User: The target is a DNA-binding protein from Bradyrhizobium.

Target sequence: MATEQAPANYLPRKKAGAYIGERVRGRPYSEITLIGWERDGRGPPVTRIGRDVVYFIPSIEKWMRDQEQSVPGRRQSASAA

Starting nanobody: QVQLVESGGGLVQAGDSLRVSCAGSGFTVSLDPMGWFRQAPGKEREFVASINIFGRIKYADSVRGRFTISRDNAESMMYLQMNSLKPEDTAVYYCAALVPRGRTSNIADYEDYWGQGTQVTVSS

A model of the two together, with the target as the first chain:
């Protein structure tokens, strides 16, 4: 019997969608949504292990924080540059 | 390449409603962070509302409960429905988008883009 298992601290795409959706909106995002984000060059960073796509949980969390804080125009006001 | 064009501004009376629109091109309106800002004469530009990839909406306290931001992904449009308008809402309203440079998940690689603005005047 084979048991599918992502490496520690990684989630396969379906579970990554659930992880993100439960935390930002109270329900899962579908795999199709995550695939669409990846196709469009958006979404959290992916890791490919052979043909498998997995997501590193700390990278998901950083990406979610970045998206929650990403408001256009405010960075110019707060920039040290 | 990235373009934002506002429309729908005008002169209205206090208590009226008005909807301003932002047409976006050269980026993904449904996914990229977008928002509305306004600038009254002699004042600094101030935040009004925003929406992100999750559909998370934020409002300035001064407009909460009166203004509604939305997006129409099929038409590549963002809207700001402004109800119960007050003279203090008189301003040029700008739409803005935060668009990634290339394929990146790093927010530091995103750039701000702005429209030309549309005038909203609310007479007392």
């Amino acid at each position: 019997m084979a048991t599918e298992q992502a490496p520690a601290n990684y989630l396969p795409r379906k579970k990554a969608g659930a992880y993100i959706g439960e935390r930002v909106r109270g329900r899962p995002y579908s795999e199709i949504t995550l695939i669409g984000w990846e196709r469009d060059g958006r979404g959290p960073p992916v890791t490919r292990i052979g043909r498998d796509v997995v997501y590193f949980i700390p990278s998901i969390e950083k990406w979610m924080r970045d998206q929650e804080q990403s408001v256009p125009g405010r960075r110019q006001s707060a920039s040290a540059a | 390449q990235v373009q934002l064009v506002e429309s729908g501004g005008g002169l209205v009376q206090a208590g009226d409603s008005l909807r301003v629109s932002c047409a976006g091109s050269g980026f993904t309106v449904s996914l990229d962070p977008m928002g509305w800002f306004r600038q009254a004469p002699g004042k600094e530009r101030e935040f009004v509302a925003s929406i992100n990839i999750f559909g998370r909406i934020k409002y300035a306290d001064s407009v909460r409960g009166r203004f509604t931001i939305s997006r129409d992904n099929a038409e590549s449009m963002m809207y700001l429905q402004m109800n119960s308008l007050k003279p203090e809402d008189t301003a040029v309203y700008y739409c803005a988008a935060l668009v990634p440079r290339g394929r990146t998940s790093n927010i530091a690689d995103y750039e701000d883009y702005w429209g030309q603005g549309t005038q909203v005047t609310v007479s007392s």

All structures and binding effects here come from computation, not measurement.

Numbering the nanobody straight along its chain, T28 sits in CDR1 and only grazes the target's R42. Is T28I likely to make the binder stickier toward the target?

Reply: Yes, likely stickier, and this mutant becomes the running best. I28 packs against the target's D40 and R42. Isoleucine is larger and less polar than threonine, so it probably covers the carbon portions of those charged side chains better.

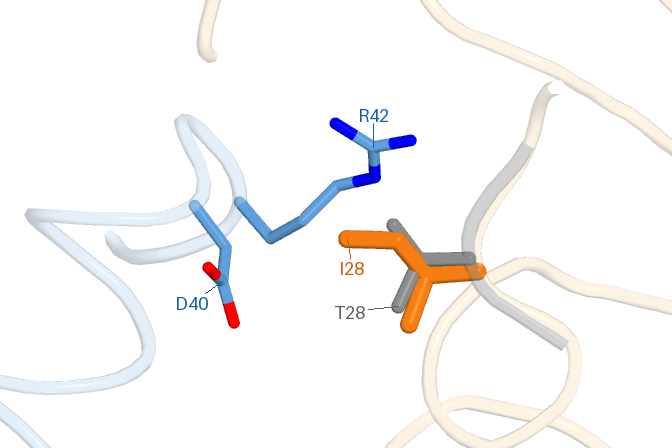
T28I beside the target's D40 and R42, with the old side chain in gray, the new one in orange and target residues in blue. Only one of the repeated predictions is pictured each time, with dashes for its possible hydrogen bonds; the text counts only contacts that most of the models share.

User: A108, in the binder's CDR3, makes no lasting contact with the target. True or false: the A108I mutant is predicted to bind less tightly than the running best.

Reply: True, so A108 stays. I108 finds no steady partner either. The binder's L98 and Y110 gain contacts, but its R103 and S105 lose their hydrogen bonds to the target's backbone at E38, R39 and G43. The added bulk may shift CDR3 away from that stretch.

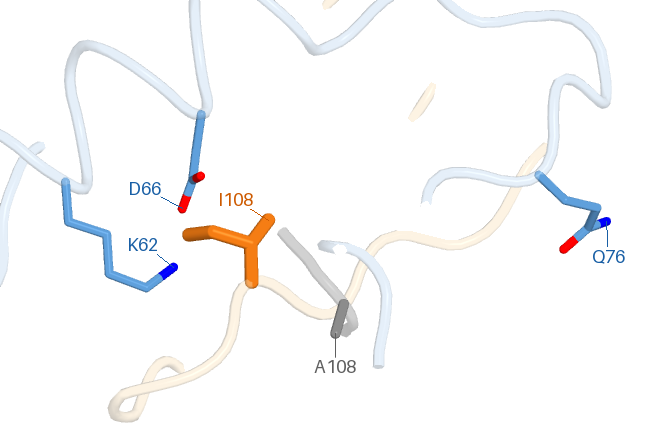
A108I, shown with the target's K62, D66 and Q76.

User: S105, in CDR3, hydrogen-bonds to the backbone of the target's G43 and rests against P45. Tell me whether S105N leaves predicted binding better or worse.

Reply: Neither; it looks about equal, and the running best keeps S105. Asparagine makes the same contacts, although the binder's L98 slips off the target's S70. Either small polar side chain seems able to do this job.

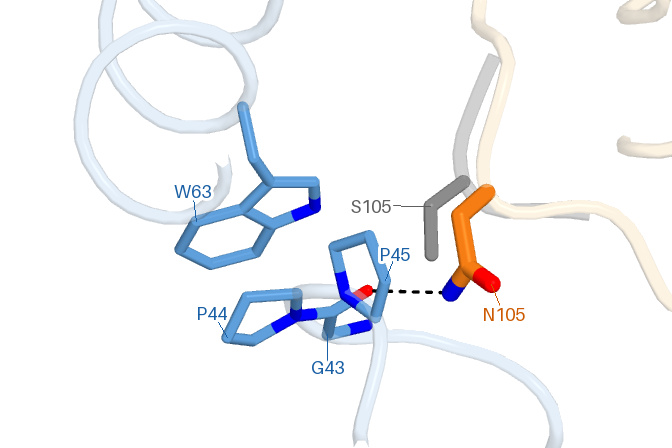
S105N near the target's G43, P44 and P45.

User: M34, in CDR1, brushes the target's P72, while D112, in CDR3, hydrogen-bonds to the backbone of G73. What is the expected effect of M34Y with D112W?

Reply: They are expected to diminish binding sharply, and neither is kept. The mutant has no reliable modelled pose, so there are no new contacts to interpret. Large rings could crowd the target's loop or disturb the nanobody itself, but either mutation might be responsible.

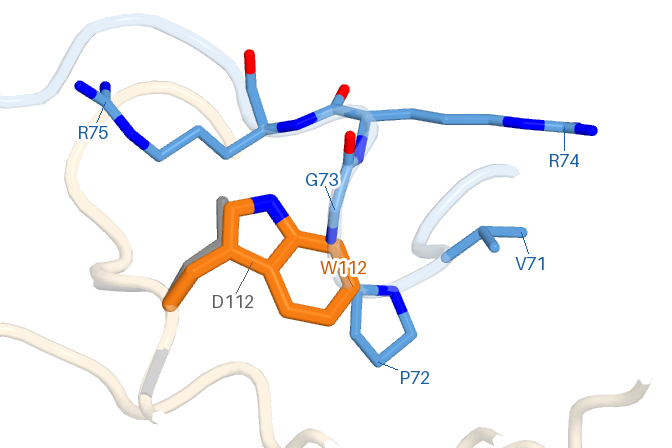
D112W overlaid on the running best's pose, beside target residues V71 to R75.

User: L98, in CDR3, lies against the target's S70 and P72, and D112 bonds to its G73 backbone. Would L98I with D112G strengthen the predicted grip?

Reply: No, the predicted grip is far weaker, and both are dropped. The prediction settles on no trustworthy arrangement. Glycine removes a polar side chain and loosens the backbone, while isoleucine branches closer to the backbone than leucine. Their effects cannot be separated here.

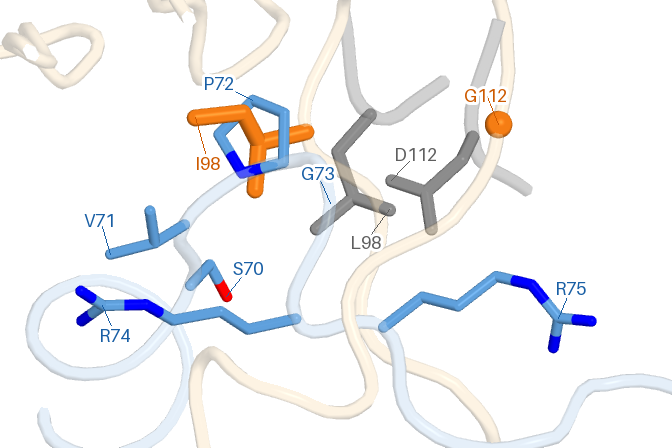
L98I and D112G overlaid on the running best's pose, along target residues S70 to R75.

User: G35, in CDR1, hardly reaches the target's P72, and D112 has its hydrogen bond to G73. Is G35A with D112N likely to make the binder stickier?

Reply: Yes, likely stickier, and both join I28 in the running best. A35 packs on the target's P72, while N112 rests on G73 and hydrogen-bonds to the backbone of both G73 and R74. Elsewhere, the binder's L98 trades the target's S70 for Q76, I107 reaches A78, and Y110 bonds to Q67.

Alanine's methyl group plausibly fills a gap beside the proline ring, and asparagine can donate hydrogen bonds as well as accept them. Since they arrive together, neither earns the credit alone.

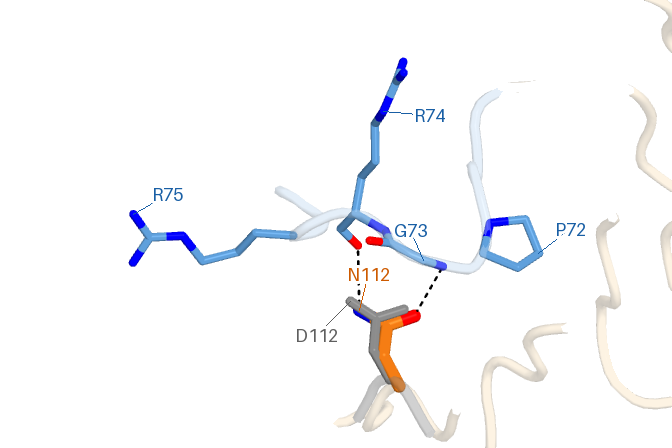
D112N beside the target's P72, G73, R74 and R75.

User: I28 packs on the target's D40 and R42, and K58, in CDR2, hydrogen-bonds to the backbone of E68. True or false: the mutant with I28R and K58G is predicted to bind less tightly than the running best.

Reply: True, and neither is carried forward. R28 retains the packing and adds a salt bridge to the target's D40, but G58 loses hold of E68, and the binder's I107 leaves Q76 and A78. An exposed salt bridge may be worth too little to offset those losses, though the arginine could carry its own cost beside the target's positive R42.

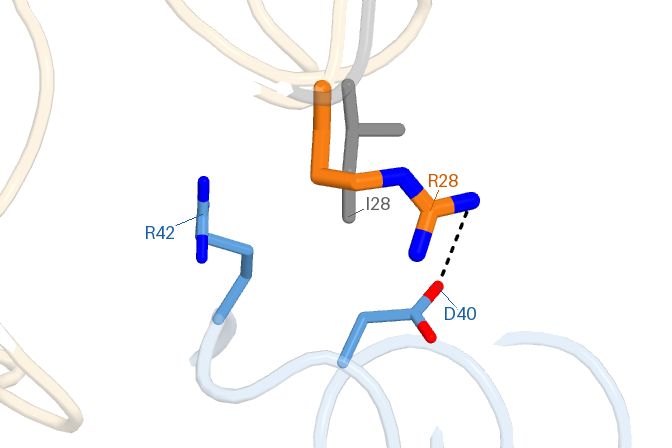
I28R next to the target's D40 and R42.

User: D32, in CDR1, forms a salt bridge with the target's R42. Does D32L leave predicted binding better or worse?

Reply: Much worse in the prediction, so D32 stays. Leucine is close in size but uncharged, and it scarcely meets R42. Although the backbone of the binder's L31 gains a hydrogen bond to that arginine, I28 loses the target's D40 and R42, and I53 loses W37. The salt bridge probably holds the surrounding packing in place.

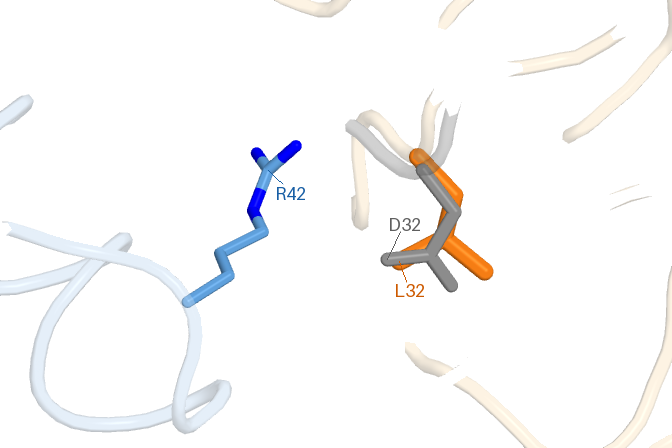
D32L with the target's R42.

User: R56, in CDR2, hydrogen-bonds to the backbone of the target's V24 and forms a salt bridge with E68. What effect is expected from R56Y?

Reply: It is expected to diminish binding, and R56 is retained. Tyrosine makes no stable target contact, and the binder's I107 and Y110 also lose contacts. Arginine's long, flexible, positively charged side chain seems suited to reaching both a backbone oxygen and an acid, which a neutral ring cannot readily imitate.

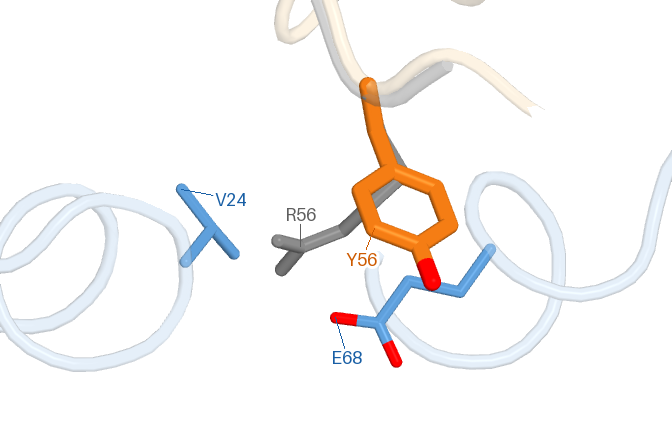
R56Y with the target's V24 and E68.

User: In CDR1, F27 lightly touches the target's R42 and P33 packs on P72. Would F27N with P33D tighten the modelled grip?

Reply: No, the modelled grip weakens greatly, and both are set aside. N27 has no steady contact and D33 only skims the target's S70. The binder's I28 also comes away from D40 and R42, and L31 from W37. Replacing both rings with polar side chains may reshape CDR1, although the share of each is unclear.

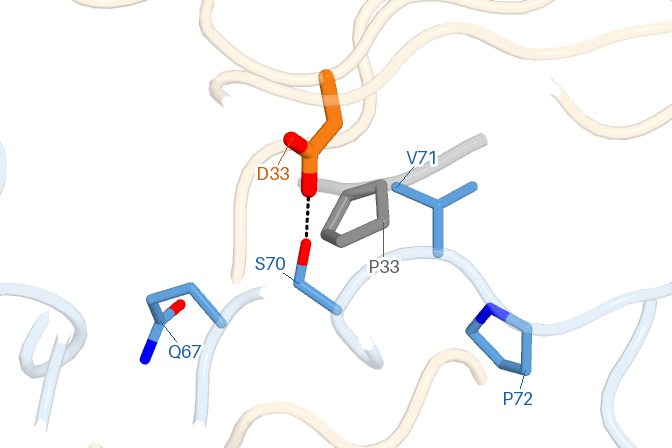
P33D near the target's Q67, S70, V71 and P72.

User: D32 pairs with the target's R42, and I107, in CDR3, packs against D66, S70, Q76 and A78. Is D32W with I107Q likely to make the binder stickier?

Reply: No, likely far less sticky, and the running best stands. No dependable pose emerges. Tryptophan cannot supply the charge at position 32, which fits the leucine result, but making position 107 polar may also contribute.

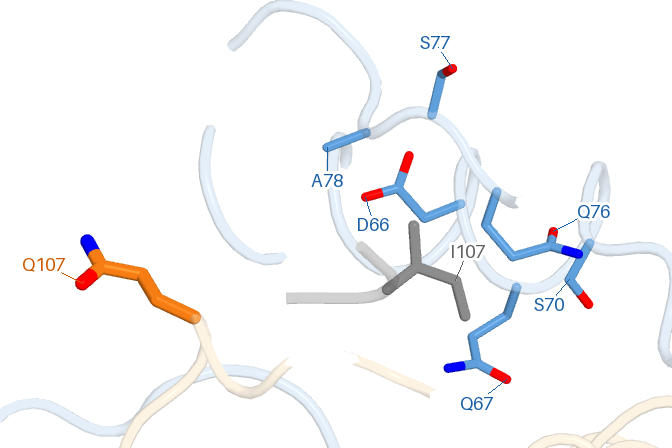
I107Q overlaid on the running best's pose, among the target's D66, S70, Q76 and A78.

User: I28 covers the target's D40 and R42, while N112 bonds to the G73 and R74 backbone. True or false: reverting them with I28T and N112D is predicted to loosen binding.

Reply: True, so I28 and N112 remain. T28 again just grazes the target's R42, D112 bonds only to G73, and the binder's L98 and I107 lose Q76. This mutant still has A35, so alanine alone does not reproduce the running best. The individual cost of each reversion stays unresolved.

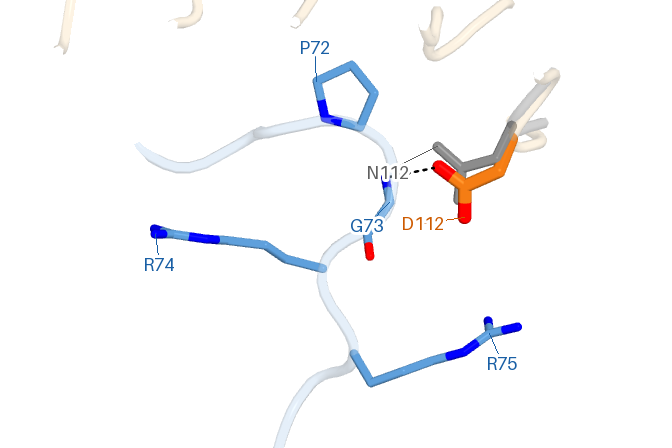
N112D alongside target residues P72 to R75.

User: F54, in CDR2, nestles among the target's I20, V24, Y29, W37, W63, M64, Q67 and E68. Tell me whether predicted binding is better or worse with F54Y.

Reply: It is predicted to be far worse, and F54 is kept. Tyrosine still touches the target's V24, W63, Q67 and E68, but loses I20, Y29, W37 and M64. The only chemical difference is a hydroxyl group. This largely hydrophobic pocket probably offers it neither room nor a good hydrogen-bond partner, keeping the ring from seating fully.

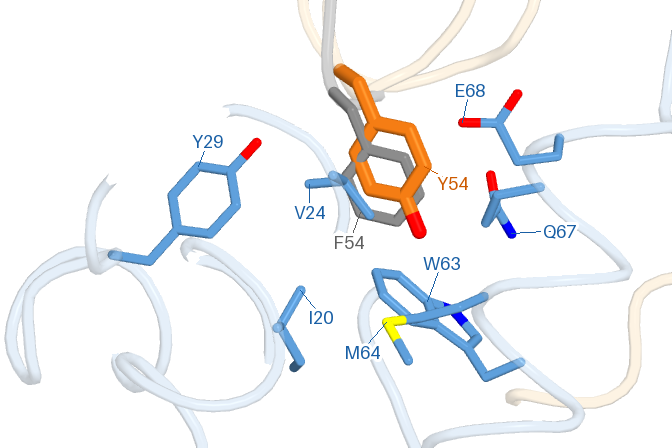
F54Y among the target's I20, V24, Y29, W63, M64, Q67 and E68.

User: R56 links the target's V24 and E68, and N112 holds the backbone of G73 and R74. What is the expected effect of R56M with N112Y?

Reply: They are expected to diminish binding, and neither is adopted. M56 packs on the target's V24 and E68 without the hydrogen bond or salt bridge. Y112 bonds to the V71 and G73 backbone and lies against P72, G73 and R75, while the binder's L98 and I107 lose Q76. Missing the charge at position 56 is a plausible cause, as with R56Y, but tyrosine's own effect is unknown.

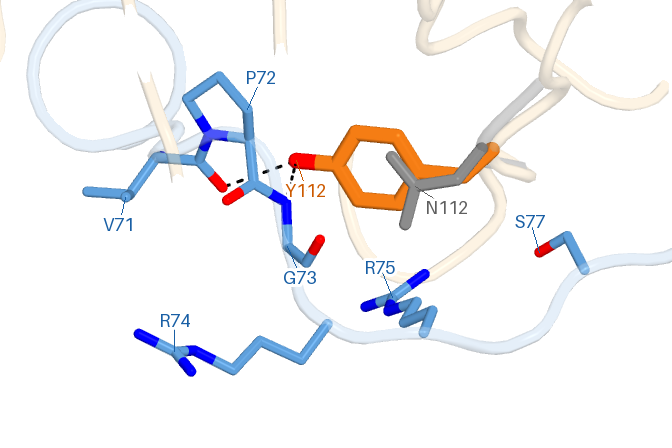
N112Y beside target residues V71 to R75 and S77.

User: P33, in CDR1, rests on the target's P72. Would P33R strengthen the predicted hold?

Reply: No, the predicted hold is much weaker, so P33 stays. The mutant cannot be placed on the target with confidence. Proline is compact, nonpolar and stiffens the loop, and a long charged side chain probably suits this spot poorly. That also fits the earlier mutant containing P33D.

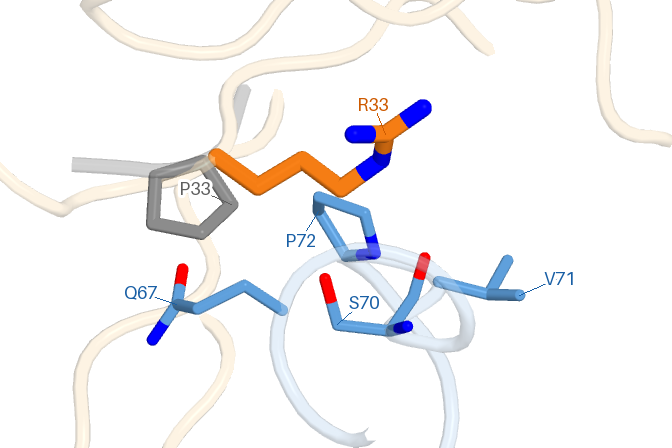
P33R overlaid on the running best's pose, near the target's Q67, S70, V71 and P72.

User: F54 fills the target's pocket around W37 and W63. R103, in CDR3, bonds to the backbone of E38 and R39 and touches G41. Is F54S with R103L likely to make the binder stickier?

Reply: No, likely much less sticky, and both are discarded. No convincing pose is found. Serine would leave the pocket mostly empty, and leucine's side chain cannot form hydrogen bonds. Either loss could matter.

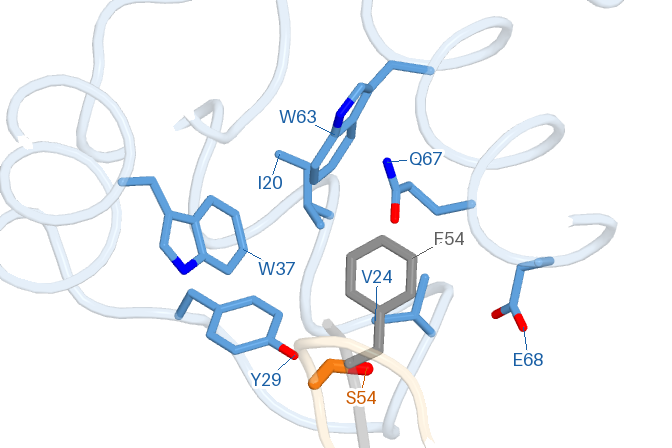
F54S overlaid on the running best's pose, with the target's I20, V24, Y29, W37 and W63.

User: L31, in CDR1, packs on the target's W37 and R42, and L98 on P72 and Q76. True or false: the mutant with L31G and L98I is predicted to bind less tightly than the running best.

Reply: True, and both leucines stay. G31 has no lasting target contact, whereas I98 keeps P72 and Q76. That points toward lost packing at position 31, although a cost from isoleucine cannot be excluded.

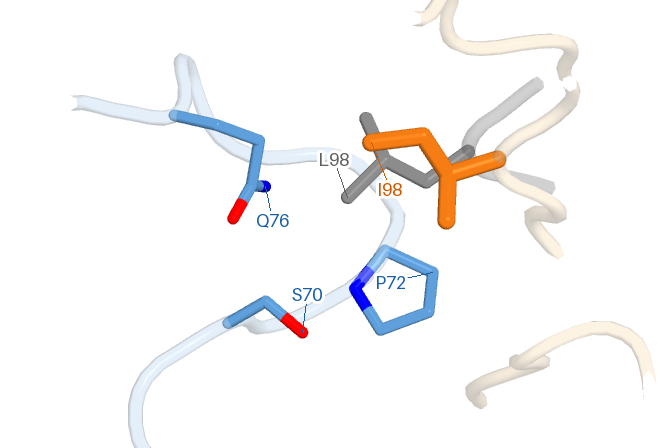
L98I with the target's S70, P72 and Q76.

User: Which design is best overall?

Reply: The one carrying T28I, G35A and D112N. It is predicted to bind far better than the starting nanobody, with a confidently modelled interface.

Final sequence: QVQLVESGGGLVQAGDSLRVSCAGSGFIVSLDPMAWFRQAPGKEREFVASINIFGRIKYADSVRGRFTISRDNAESMMYLQMNSLKPEDTAVYYCAALVPRGRTSNIADYENYWGQGTQVTVSS

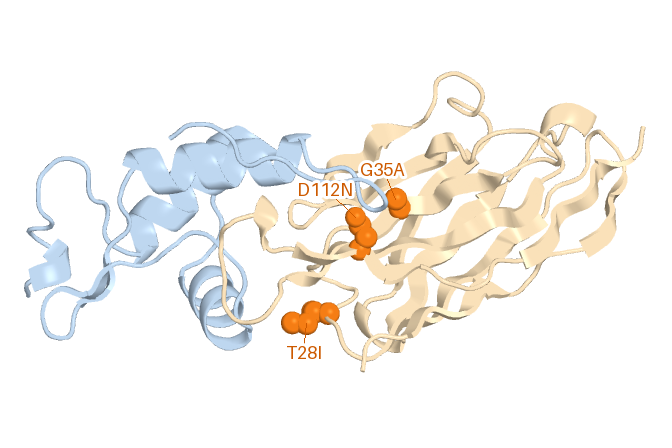
The whole final complex, with the target in pale blue, the binder in pale orange and the side chains that differ from the start as orange spheres.

User: What does this target want from a binder?

Reply: The predictions favor phenylalanine at binder position 54, filling the hydrophobic pocket around the target's V24, W37 and W63, with R56 nearby to pair with E68. At the target's R42, they favor the negative charge of D32, flanked by nonpolar I28 and L31.

Along the target's loop at P72 to R74, they favor compact P33 and A35 with a neutral amide at 112, though A35 and N112 are supported as a pair. The binder's R103 and S105 hold the target's backbone at E38, R39 and G43, and position 105 tolerates asparagine.

The predictions argue against a hydroxyl on the ring at 54, losing the charge at 32 or 56, adding charge at 33, and extra bulk at 108, even though that position has no steady contact with the target.